# Reading a nanobody interface on Tsx

The surface this nanobody covers on the ion channel protein Tsx spans several β-strands and neighboring loops, mixing aromatic side chains, charged groups and accessible backbone.

Target sequence: MSRYAPTALAAATLAVATFSSTAQAEGPQWSFANASVNYLDWSSGTEARTANNAAKSDFYYLELEGGAGYSWGEFYGFFDIENPGHDHFDEDSNGQDNFRTAGKVTSHLYLGDTPFSVYLHVYDFRDYGYNSREQDQILGFGYRHTFDNGLWVKPFIGAARVQSDGYTGMNGAMLGWVAGYDFKAFDQSFSLTNWHEQTFERDDDYLEQNYVGDKAGSIGTNGAVALWWHPHPAITTGVQYRYSDNKLGTPNQYQNAMIYSLKFNFL

Starting nanobody: QVQLQESGGGLVQAGGSLRLSCAASGSSHWILSMGWYRQAPGKQREFVAISTLYFADYAGSVKGRFTISRDNAKNTVYLQMNSLEPEDTAVYYCNVYLGGDHYWGQGTQVTVSA

Residues are numbered sequentially along each chain, not by an antibody scheme. All structures and outcomes here are computed, and none is measured. Each variant is compared with the parent sequence, the best design up to that point.

## S51Q

Q: What happens when S51Q lengthens a polar side chain in CDR2?

A: The mutation is predicted to be strongly deleterious. Binder Ser51 hydrogen-bonds to the backbone of target Gln29, whereas the glutamine variant yields no reliable binding geometry. A longer side chain may not fit this close approach. The parent stays.

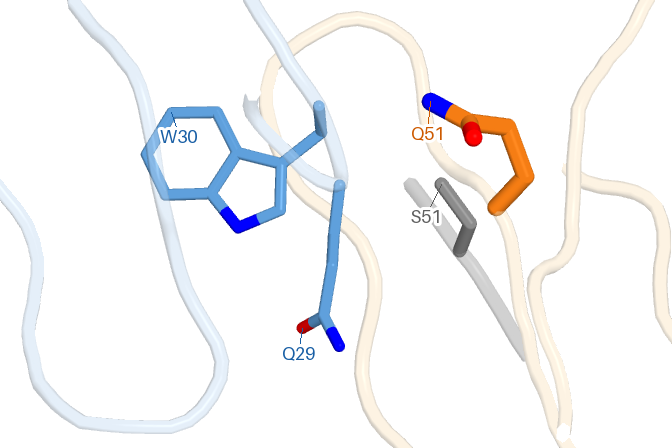
S51Q beside target Gln29 and Trp30, with the old side chain gray, the new one orange and target residues blue. Only one of the repeated predictions is pictured each time, with dashes for its possible hydrogen bonds; only those that persist from model to model count as bonds in the text.

## F55H

Q: How does F55H, also in CDR2, fare?

A: It is expected to reduce affinity and is dropped. Binder Phe55 lies against target Arg144, His145, Thr146, Trp152 and Lys154. Histidine retains only Thr146 and Trp152, adding a hydrogen bond to the former, while binder Leu53 loses target Phe32. The new bond apparently cannot compensate for a smaller, more polar ring.

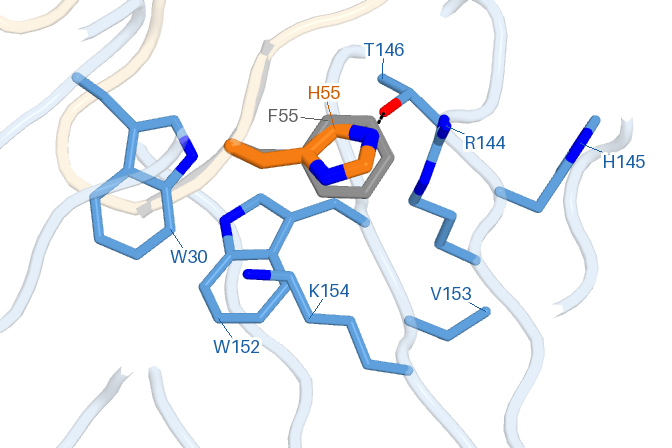
F55H among target Arg144, His145, Thr146, Trp152 and Lys154.

## T52S

Q: Does removing a methyl group from CDR2 through T52S matter?

A: The change is predicted to be beneficial, and it enters the parent sequence. Binder Thr52 grazes target Trp30, Trp152 and Asp182, and serine grazes only Trp30 and Asp182. Such faint contacts explain little, though an unbranched side chain may let the loop settle more easily.

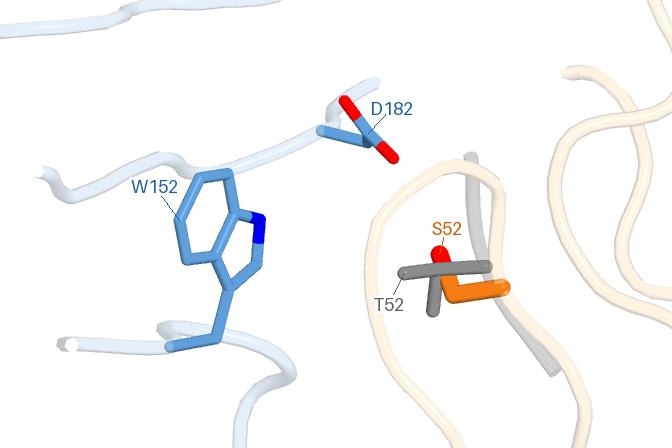
T52S near target Trp152 and Asp182.

## G100R

Q: What does G100R do in CDR3?

A: This variant is predicted to destabilize the complex and is set aside. At binder position 100, glycine and arginine both merely brush target Lys184. The contacts leave the cause open, but charge repulsion or lost backbone flexibility could contribute.

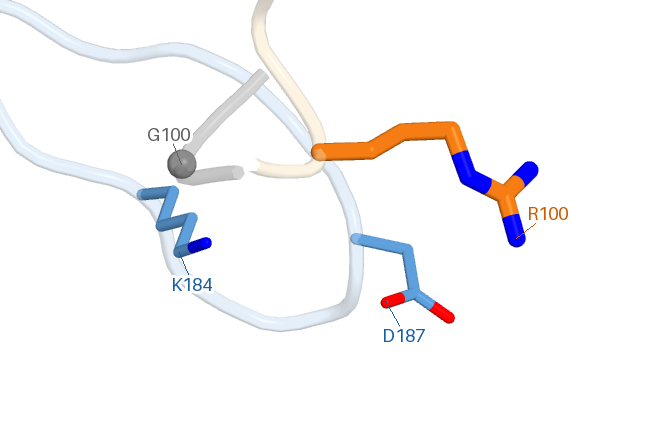
G100R near target Lys184 and Asp187, with the old binder overlaid on the new pose.

## S52V

Q: What follows when S52V replaces the CDR2 serine?

A: Affinity is expected to fall, so binder Ser52 remains. Valine adds a faint contact with target Trp152 to those with Trp30 and Asp182. Elsewhere, binder His29 and Trp30 gain target Ser189 and binder Phe55 gains target Arg144, but binder Asn72 loses target Leu267. Serine outperforms both threonine and valine, suggesting that β-branching is unwelcome here.

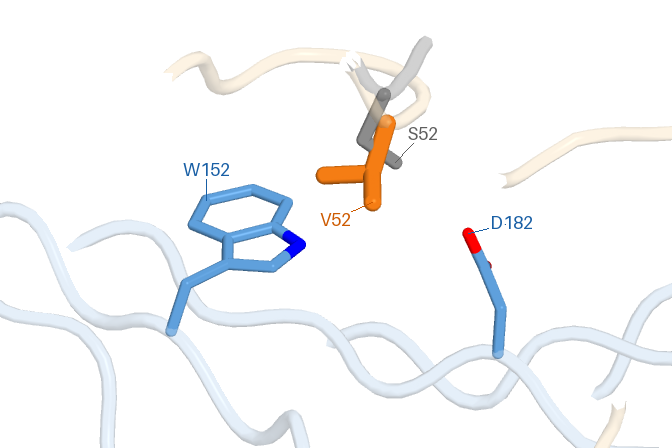
S52V near target Trp152 and Asp182.

## L98A

Q: What is the effect of trimming a CDR3 side chain with L98A?

A: It is predicted to stabilize the complex and joins T52S in the parent sequence. Neither leucine nor alanine at binder position 98 makes lasting contact with Tsx. Any benefit is presumably indirect, perhaps through the shape of the loop.

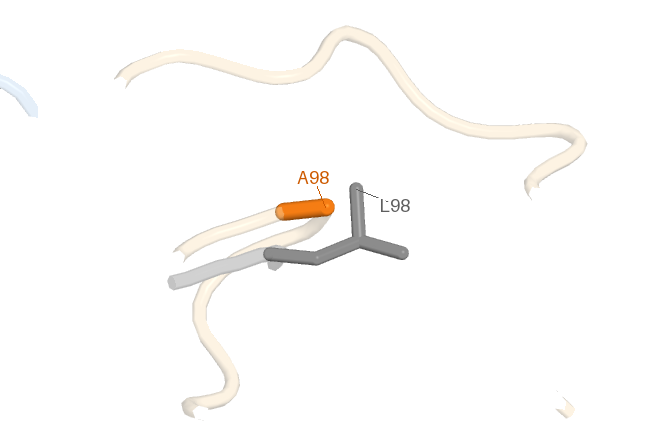
L98A, with no target residue close enough to be drawn.

## F55L

Q: How does the aliphatic substitution F55L compare in CDR2?

A: It is expected to reduce affinity sharply and is discarded. In this parent, binder Phe55 rests against target Thr146. Leucine meets target Trp152 and Lys154 instead, and binder Trp30 gains target Asn265. Hydrophobicity alone seems insufficient, so the flat ring may be what matters.

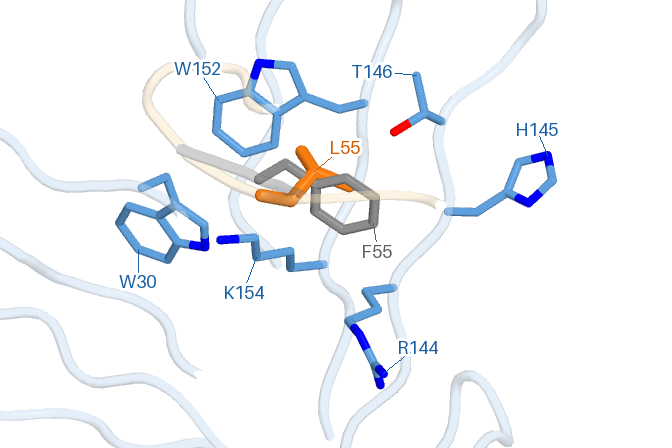
F55L among target residues including Thr146, Trp152 and Lys154.

## L32K

Q: What comes of placing a positive charge in CDR1 with L32K?

A: The mutation is predicted to be deleterious, leaving the parent unchanged. Binder Leu32 sits against target Asp182, and lysine does likewise without forming a salt bridge. It may pay the cost of shedding water without gaining a charge partner.

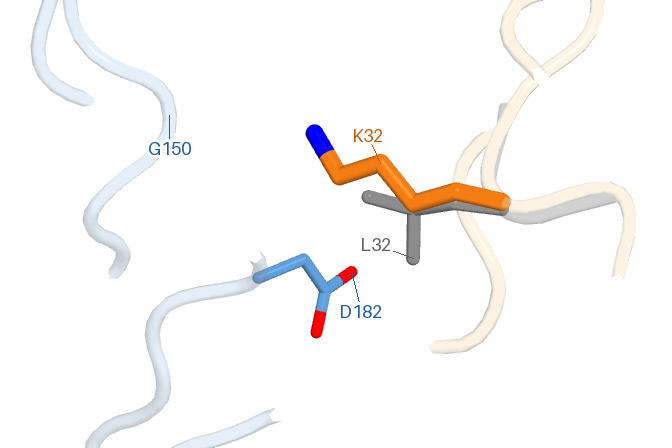
L32K beside target Gly150 and Asp182.

## A56T

Q: And A56T, which adds bulk and a hydroxyl to CDR2?

A: It is predicted to destabilize the complex substantially and is not retained. Binder Ala56 nestles against target Gln29, and threonine keeps that contact while adding a hydrogen bond. The contacts do not account for the loss, although a branched side chain might strain the loop.

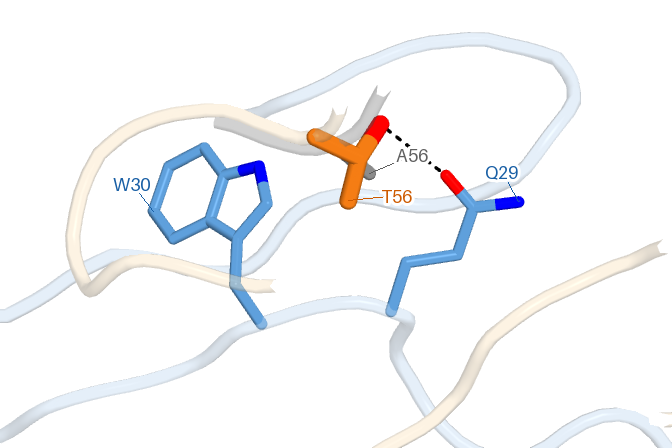
A56T beside target Gln29 and Trp30.

## L53F

Q: What does an aromatic ring bring to CDR2 in L53F?

A: The result is predicted to be neutral, so binder Leu53 stays. In this parent, leucine only skims target Trp30, Ser31 and Phe32, whereas phenylalanine presses against Phe32. Either hydrophobic shape appears acceptable.

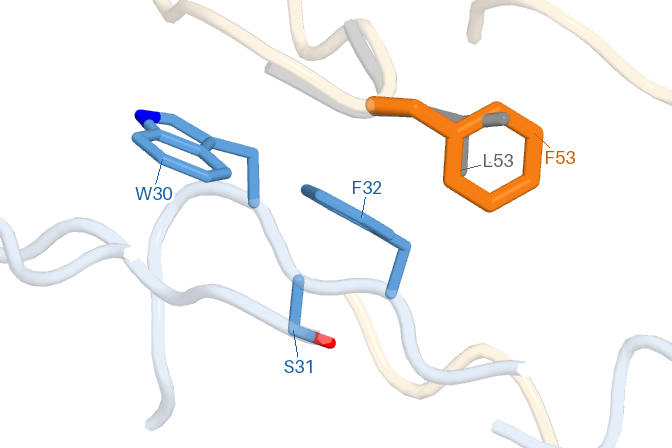
L53F near target Trp30, Ser31 and Phe32.

## W30R

Q: How does the complex respond to W30R in CDR1?

A: The mutation is expected to enhance affinity greatly and is added to the parent sequence. Binder Trp30 leans on target His230 and Pro233. Arginine keeps Pro233, lies against Asn265, and hydrogen-bonds to both Asn265 and the backbone of Leu267. Binder Leu32 picks up target His230. Arginine probably suits this spot because its long stem packs while its tip donates hydrogen bonds.

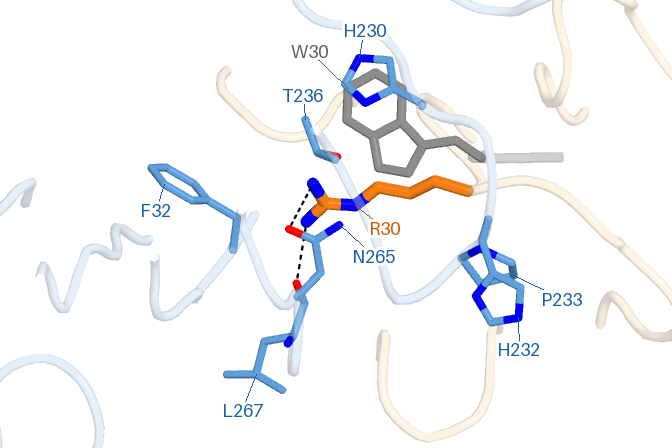
W30R among target residues including His230, Pro233, Asn265 and Leu267.

## F55Y

Q: What about adding a hydroxyl to the CDR2 ring with F55Y?

A: This is predicted to be neutral, and binder Phe55 is kept. Both rings contact target Thr146 and Trp152. Together with the histidine and leucine variants, this suggests a preference for a six-membered aromatic ring.

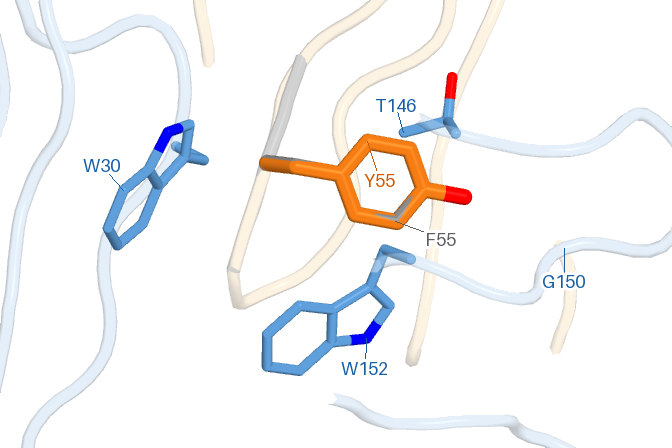
F55Y near target residues including Thr146 and Trp152.

## Y97W

Q: Does enlarging a CDR3 ring through Y97W change anything?

A: Affinity is expected to stay about the same, and the parent stands. Binder Tyr97 lightly touches target Asp182, Phe183 and Lys184. Tryptophan engages all three more fully and reaches Ser189, while binder His29 gains a hydrogen bond to target Gln188. Why this brings no advantage is unclear.

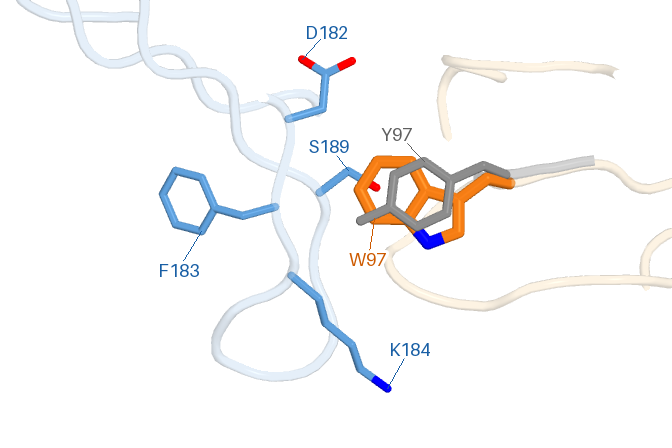
Y97W beside target Asp182, Phe183, Lys184 and Ser189.

## S28A

Q: What results when S28A removes a hydroxyl from CDR1?

A: The variant is predicted to be neutral and is not adopted. Serine and alanine at binder position 28 both just graze target Pro231, His232 and Pro233, so the hydroxyl seems dispensable.

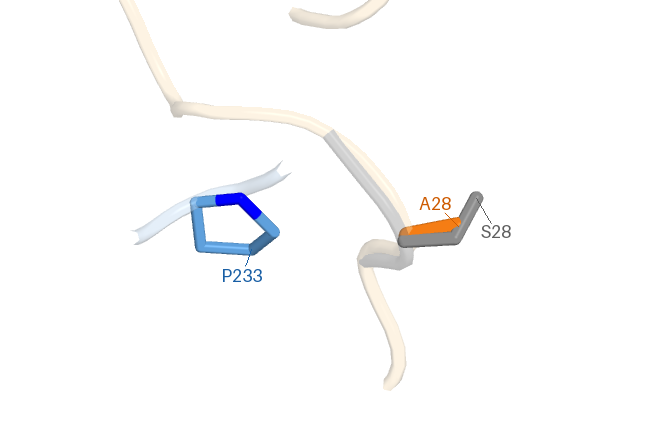
S28A near target Pro233.

## What this target wants

The best design combines T52S, L98A and W30R. It has a confidently modelled interface and is predicted to bind far better than the start.

Final nanobody: QVQLQESGGGLVQAGGSLRLSCAASGSSHRILSMGWYRQAPGKQREFVAISSLYFADYAGSVKGRFTISRDNAKNTVYLQMNSLEPEDTAVYYCNVYAGGDHYWGQGTQVTVSA

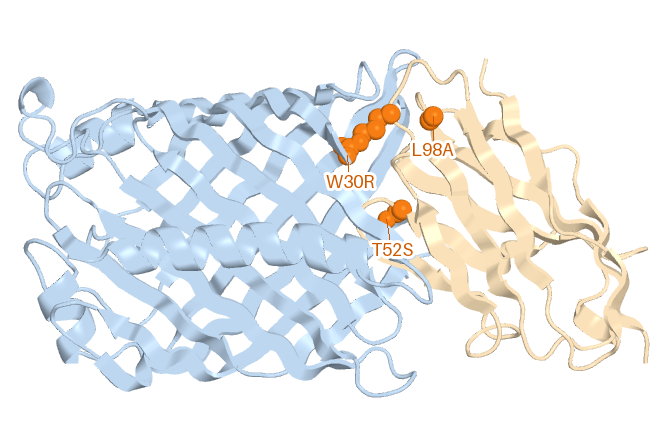
The final complex, with Tsx pale blue, the nanobody pale orange and the side chains that differ from the start as orange spheres.

In CDR1, the predictions favor Arg30 for hydrogen bonds to target Asn265 and Leu267, and leucine over lysine at position 32. In CDR2, they favor small residues at 51, 52 and 56, leucine or phenylalanine at 53, and phenylalanine or tyrosine at 55, against target Thr146 and Trp152. In CDR3, they prefer alanine to leucine at 98 and glycine to arginine at 100.

Several unvaried residues also carry the modelled interface. Binder Tyr54 meets target Phe32, Trp152 and Lys154, binder Asp57 and Tyr58 hydrogen-bond to target Thr146 and Gln29 respectively, and binder Asp101 forms a salt bridge with target Lys184. Framework Arg70 and Asn72 bond to the target backbone at Pro28 and Ser31.

The predictions argue against enlarging binder positions 51, 52 or 56, giving up the six-membered ring at 55, or assuming that an extra contact or a nearby opposite charge will improve a design.